# Editing a minibinder against a YtoQ family protein

The target is a YtoQ family protein from Cyclostephanos tholiformis.

Target sequence: MPVDVVFSGPVTDHAASDDCGGMILGGEPDKYWHDHKGAMINAIRTRNGIEDADVVVVRFGEKYKQWNAAFDAGYASALGKSLIILQQPEHDHPLKEVDAAAMAVARDPVQVVQILRYVLEGTLPG

Starting binder: MIYVASNGRTYVARRVDDDFHFFDPDDADDPDAEPASESHAEIDGIRLEVDERGRLTAITFPDEDESHVLFVRILR

Computed backbone of the complex, before any changes:
């Protein structure tokens, strides 16, 4: 019986996420419109996931531009969801306003686990 | 703790011998049920690990380059 929380994410299959627009709605020879068509469909899943969540964890990766993740963080914040950010210090300045919308900014996945355990149990791990 | 893997399935953690295995919720109380193919939940390559009581112990991200989003719904 002991199930207190459900974890989920916006992507369940990378190939499906990349190709859903073309496969369902028909191909696009222009890459921009191909990506746009897929992104609109994927947004349905992402927005529903954020709306159903109590806590949204956004981890900013080290290498690629983080614009879509920042958009998701902003959407979660606007809906009043408890936002936890996980990022390396090199992103602190460019993401300062995103970070300001969060309940916590973590540096390490262990810290995210500790926050979630505390939120769920009311005690500190360990 | 219930996990939803990246394929949209939910699992329940249960100890079998010295390891943790994930089961479909419908089978979690059946001692003869076969475990799911994963020893941990996976969501968009994000791995979730639990202790013997099914409580979260670790989150591992699949790579360092890309960003990831994890949704957490608290059951009341």
């Amino acid at each position: 019986m002991p199930v207190d929380v459900v974890f989920s994410g916006p992507v369940t299959d990378h190939a499906a996420s990349d190709d859903c627009g073309g496969m369902i709605l028909g191909g696009e020879p222009d890459k921009y419109w191909h990506d746009h068509k897929g992104a609109m469909i994927n947004a349905i899943r992402t927005r529903n996931g954020i709306e159903d969540a109590d806590v949204v964890v956004v981890r900013f990766g080290e290498k690629y531009k983080q614009w879509n993740a920042a958009f998701d963080a902003g959407y979660a914040s606007a809906l009043g969801k408890s936002l936890i950010i996980l990022q390396q210090p090199e992103h602190d300045h460019p993401l300062k306003e995103v970070d300001a919308a969060a309940m916590a900014v973590a540096r390490d996945p262990v810290q995210v686990v500790q926050i979630l355990r505390y939120v769920l149990e009311g005690t500190l791990p360990g | 703790m219930i996990y939803v893997a990246s394929n949209g399935r939910t699992y329940v953690a249960r100890r079998v011998d010295d390891d943790f295995h994930f089961f479909d919720p419908d089978d979690a109380d059946d001692p003869d049920a076969e475990p799911a193919s994963e020893s941990h939940a996976e969501i968009d390559g994000i791995r979730l690990e639990v202790d013997e009581r099914g409580r979260l112990t670790a989150i591992t991200f699949p790579d360092e380059d890309e960003s990831h989003v994890l949704f957490v719904r608290i059951l009341r």

All structures and binding effects here are computed predictions, which only experiments could confirm.

## 1. What does L56R do?

The binder's Leu56, in a loop, rests against the target's Val113 and Leu116, and its backbone hydrogen-bonds to Arg117. The edit is predicted to be damaging, so the starting design remains the baseline. Arg56 only grazes Arg117, and its charge probably suits neither that positive neighbour nor the hydrophobic patch.

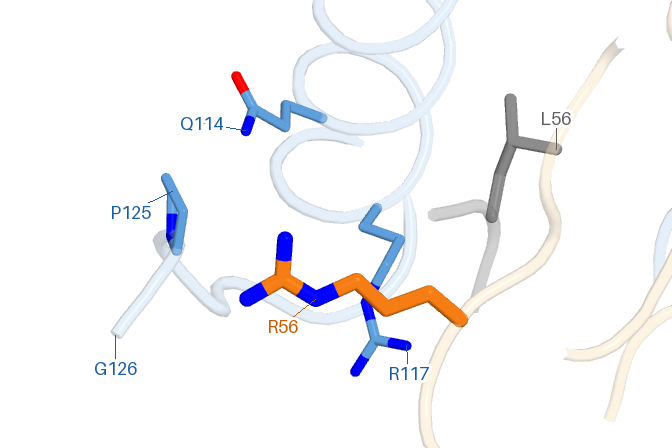
L56R near target Gln114 and Arg117, old binder overlaid on the new pose, with the old side chain gray, the new orange and target residues blue. Only one of the repeated predictions is pictured each time, with dashes for its possible hydrogen bonds; a bond that most other predictions lack is treated as absent in the text.

## 2. How do L56I and S67N fare?

Leu56 changes along with the binder's loop residue Ser67, which hydrogen-bonds to target Gly61 and Gln66. The pair is predicted to be tolerated, with no clear gain, and is not kept. Ile56 holds Arg117 but leaves the hydrophobic patch, while Asn67 reaches target Phe60, Lys65 and Ala69. Gains and losses may cancel.

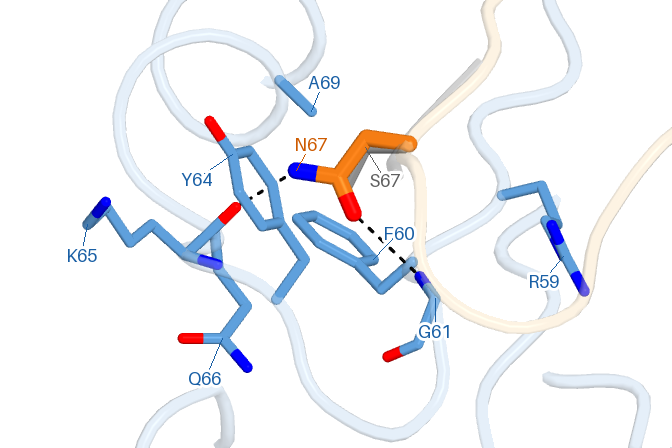
S67N among target Phe60, Gly61, Lys65, Gln66 and Ala69.

## 3. What follows from D44L?

The binder's Asp44 sits in a loop against target Val11. Leucine here is predicted to boost binding, and this candidate becomes the baseline. Leu44 meets target Ser8, while binder Met1 and Asn7 gain contacts with target Asp4 and Arg45, respectively. A hydrocarbon side chain is probably easier to shield from water here than a carboxylate.

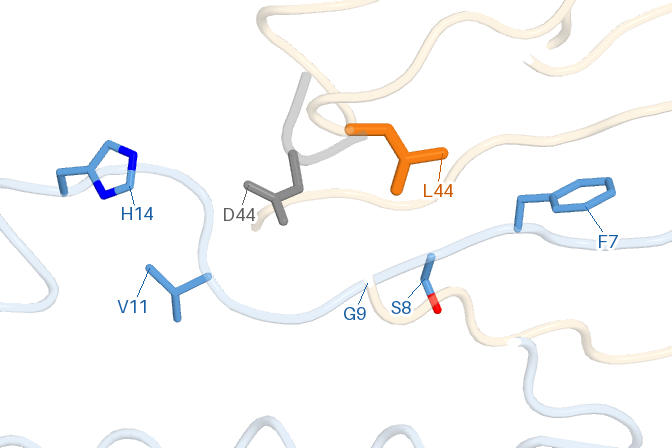
D44L beside target Ser8 and Val11.

## 4. What about A58R, E64P and L75R?

In the binder, Ala58 grazes target Val113, Glu64 bonds through its backbone to Arg59 and Glu62, and Leu75 lies along Asp4 and Val6. Together the edits are predicted to diminish binding sharply, and all are dropped. Local contacts largely survive, but the binder's first strand loses backbone bonds to target Val5 and Phe7. Disturbed strand pairing may be responsible, though no single edit can be blamed.

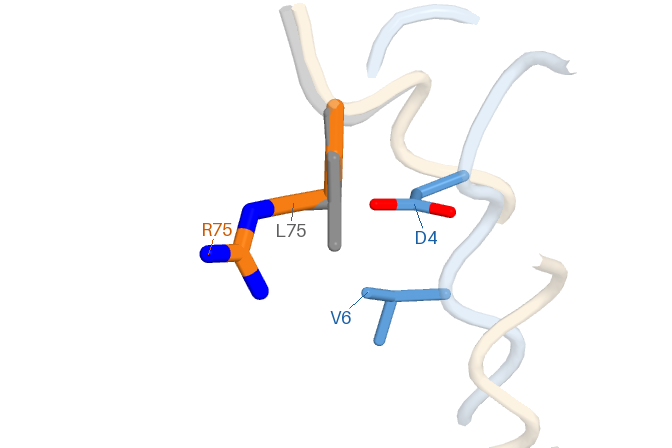
L75R beside target Asp4 and Val6.

## 5. Do L44D and T57A matter?

Binder Leu44 contacts target Ser8, and the strand residue Thr57 skims target Val113. This candidate is predicted to be damaging, so the baseline stands. Asp44 returns to Val11, Ala57 stays peripheral, and binder Asn7 loses its bond to target Arg45. Undoing the earlier leucine edit is the likely cause.

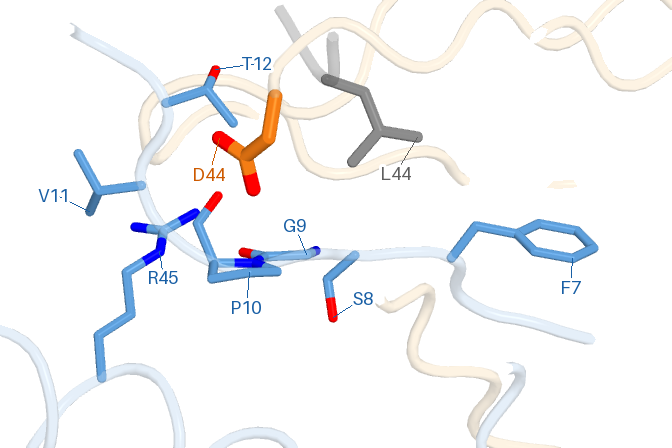
L44D near target Ser8, Val11 and Arg45.

## 6. What do A5I, H40S and L48I change?

All three sit in binder strands: Ala5 pairs with the backbone of target Phe7, Leu48 leans on the same residue, and His40 has no lasting target contact. The combination is predicted to be advantageous and becomes the baseline. Ile5 adds contact with target Val6, Ile48 retains Phe7, and Ser40 stays clear. Isoleucine suits strands and may improve packing, but the credit cannot be divided.

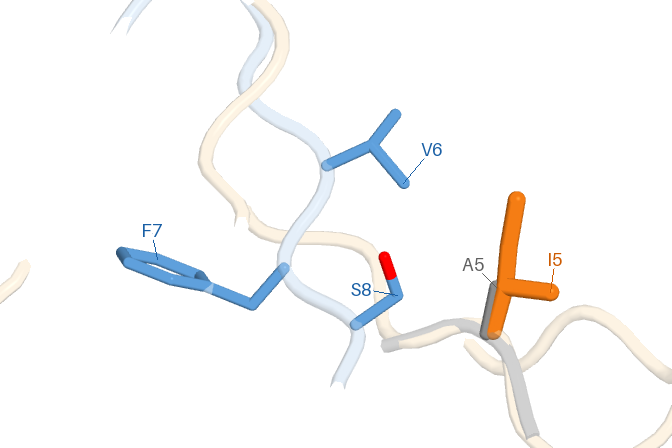
A5I alongside target Val6, Phe7 and Ser8.

## 7. What does A58R do alone?

The binder's Ala58 sits in a strand, just within reach of target Val113. Arginine is predicted to diminish binding, and the baseline stays. Arg58 remains marginal, while binder Asn7 and Leu44 lose target Arg45 and Ser8, and binder Ile43 gains Phe7 and Ser8. These mixed shifts offer no clear explanation.

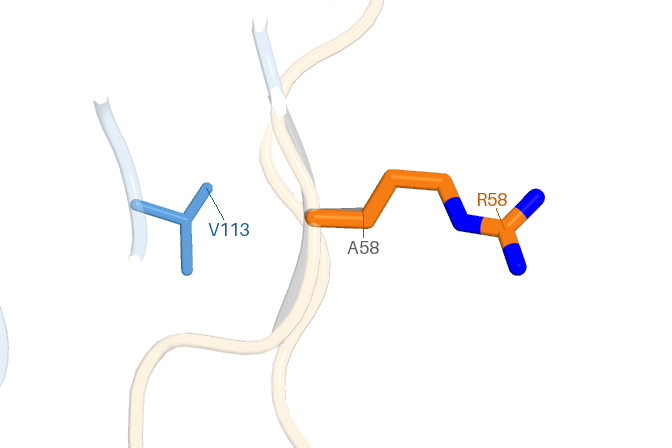
A58R near target Val113.

## 8. How do T10I, L44D and T57A combine?

Binder Thr10 lies in a strand without stable target contact, while Leu44 meets target Ser8 and Thr57 skims Val113. The set is predicted to be damaging and is discarded. Asp44 only brushes target Val11 and Thr12, and the other edited residues gain nothing. Restoring the charge at position 44 plausibly contributes.

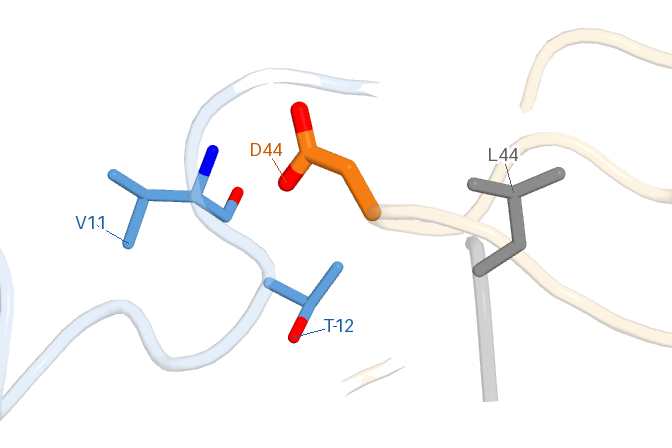
L44D near target Val11 and Thr12, with the old binder overlaid on the new pose.

## 9. What happens with R55E, F61L and F71Q?

The binder's Arg55 lies by target Arg117 and Glu121, and its Phe61 touches Arg59, Leu86 and Pro109. Its Phe71, in the last strand, nestles among target residues including Pro10, Thr46, Ile50 and Val56. These edits are predicted to be severely damaging, and none is kept.

Gln71 hydrogen-bonds to target Ser8 but loses much of the ring's packing, Leu61 retains only Arg59, and Glu55 faces the negative Glu121. Lost aromatic packing and repulsion could both contribute.

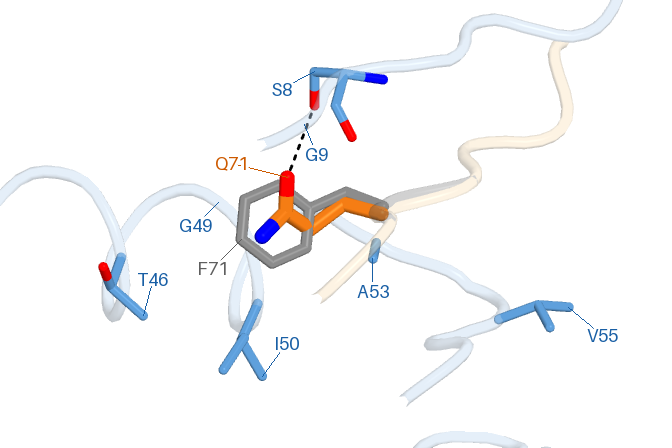
F71Q among target Ser8, Thr46, Gly49, Ile50 and Ala53.

## 10. And with I59V, F71S and L75F?

Binder Ile59 touches target Val113, Phe71 fills the pocket around Ile50, and Leu75 lies along Asp4 and Val6. This candidate is predicted to diminish binding greatly, leaving the baseline in place. Val59 and Phe75 keep their partners, whereas Ser71 trades the ring's packing for a hydrogen bond to target Gly49. The emptied pocket is the likeliest cause, although that edit is not isolated.

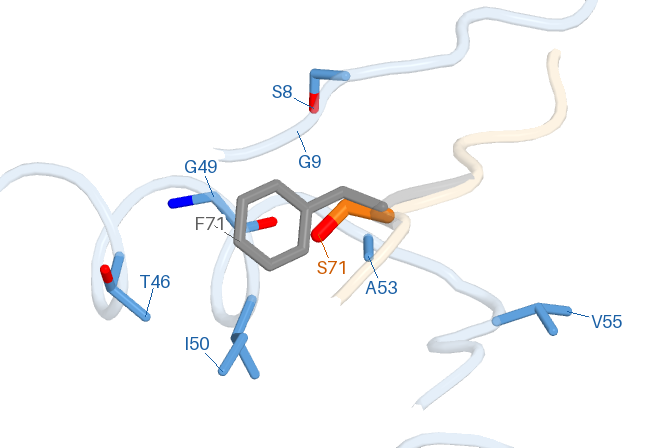
F71S among target Ser8, Thr46, Gly49 and Ile50.

## 11. What does T10I do alone?

The binder's Thr10 has no persistent target partner. The edit is predicted to be damaging and is dropped. Ile10 finds no partner either, and nearby Asn7 loses its bond to target Arg45, so the effect is presumably indirect.

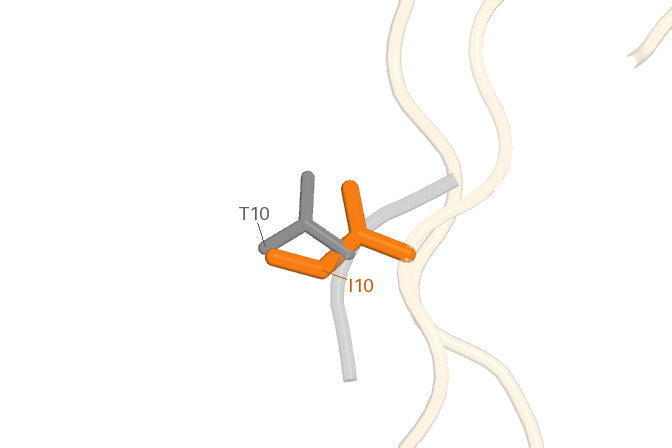
T10I, with no target residue close enough to draw.

## 12. Where do L44D and E52D lead?

Of these binder loop residues, Leu44 touches target Ser8 and Glu52 makes no regular contact. The pair is predicted to diminish binding, so the baseline holds. Asp52 stays clear, while Asp44 meets target Val11 and hydrogen-bonds to His14. That bond may not repay the cost of drawing a charge out of water.

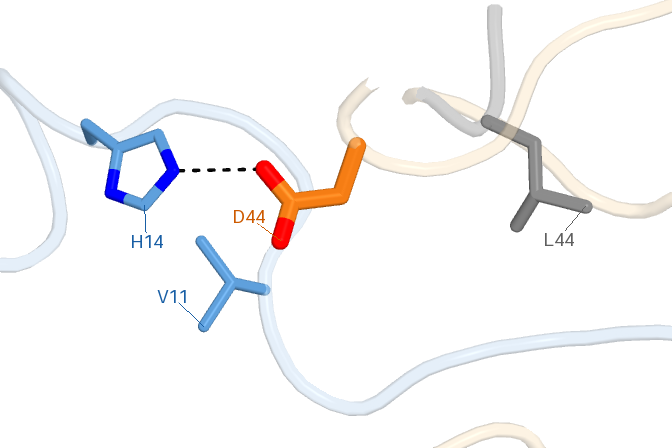
L44D near target Val11 and His14, with the old binder overlaid on the new pose.

## 13. How do P25L and A58R fare together?

The binder's Pro25 occupies a loop off the interface, and Ala58 skims target Val113. This pair is predicted to be advantageous and becomes the baseline. Neither residue gains a contact, but binder Ile43 meets target Phe7 and Ser8, and Leu44 shifts to Val11. Since A58R alone is predicted to damage the same baseline, P25L appears to make the difference, perhaps by altering the binder's shape.

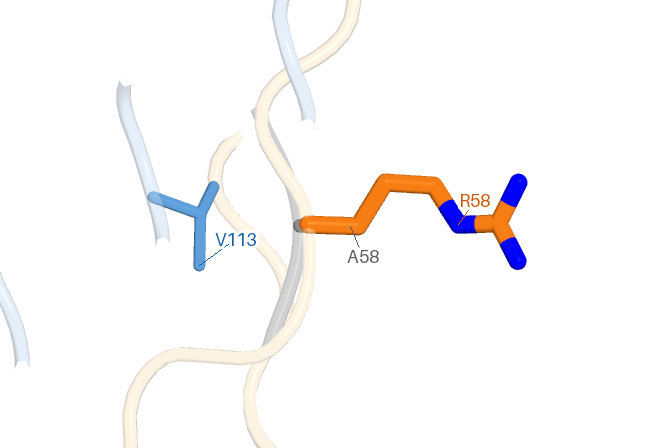
A58R beside target Val113.

## 14. What comes of S67V and L75F?

Binder Ser67 hydrogen-bonds to target Gly61 and Gln66, while Leu75 covers Asp4 and Val6. The edits are predicted to be tolerated, leaving binding about level, and the baseline is unchanged. Val67 gives up those bonds, Phe75 preserves its contacts, and binder Met1 gains a backbone bond to target Val3. The serine's bonds seem dispensable in this setting.

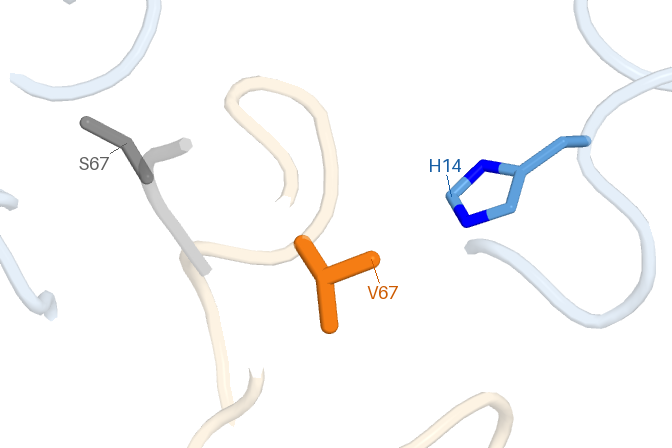
S67V near target His14, with the old binder overlaid on the new pose.

## 15. What is the effect of Y3R, I48W and L56Y?

The binder's Tyr3 lies over target Asp4 and Val6. Its Ile48 and Leu56 share target Phe7, with Leu56 also reaching Val113, Leu116 and Arg117. The trio is predicted to be highly damaging and is set aside. Arg3 forms a salt bridge with Asp4 and Trp48 keeps Phe7, but Tyr56 loses Leu116 and Arg117. The larger rings may crowd the space around Phe7.

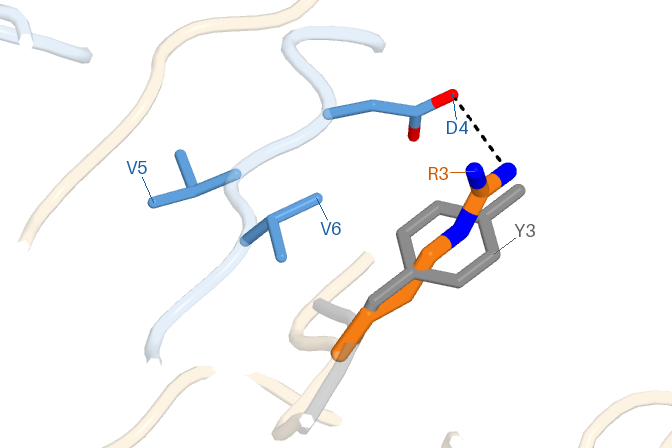
Y3R beside target Asp4, Val5 and Val6.

## 16. What do L56F, T57M and I59F bring?

Binder Leu56 contacts target Phe7, Val113 and Leu116, while Ile59 rests on Val113 and Thr57 grazes it. This candidate is predicted to diminish binding and is not adopted. Phe56 extends to target Leu120, Phe59 adds Phe7, Val112 and Leu116, and Met57 stays marginal. The added contacts do not explain the result, though the extra bulk may strain the fit.

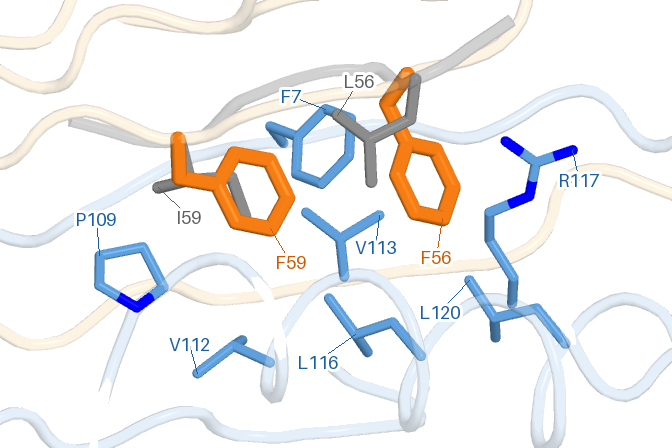
L56F and I59F among target Phe7, Val112, Val113, Leu116 and Leu120.

## What this target wants from a binder

The best design is candidate 13, carrying A5I, P25L, H40S, D44L, L48I and A58R. It is predicted to bind far better than the start, with a confidently modelled interface.

Final binder: MIYVISNGRTYVARRVDDDFHFFDLDDADDPDAEPASESSAEILGIRIEVDERGRLTRITFPDEDESHVLFVRILR

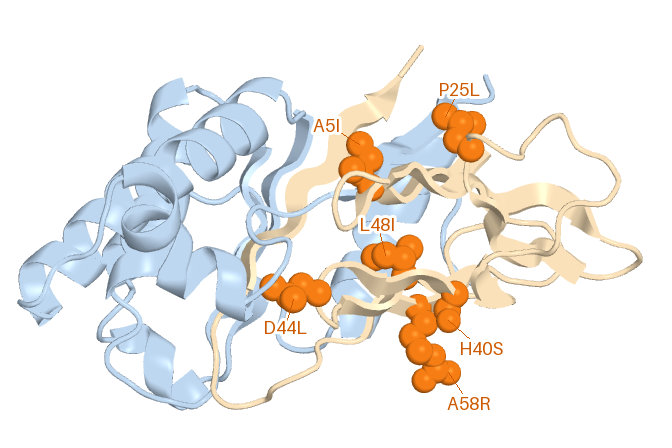
The final complex, with the target pale blue, the binder pale orange and side chains that differ from the start as orange spheres.

The predictions favor a binder anchored by backbone pairing. Its first strand pairs with target Val5 and Phe7, while its His68 to Leu75 bond to the target stretches Asp4 to Ser8 and Asp54 to Arg59. On that frame, they favor phenylalanine at binder position 71, and possibly 61, though the evidence comes from combined edits.

Medium-sized hydrophobic side chains appear best at binder positions 5, 48, 56 and 59, facing target Val6, Phe7, Val113 and Leu116, and leucine is preferred at 44. Position 67 seems permissive, 75 appears to accept leucine or phenylalanine, and Arg58 is favored only alongside Leu25. The predictions argue against aspartate at 44, arginine at 56, polar replacements for Phe71, and adding several bulky rings around target Phe7.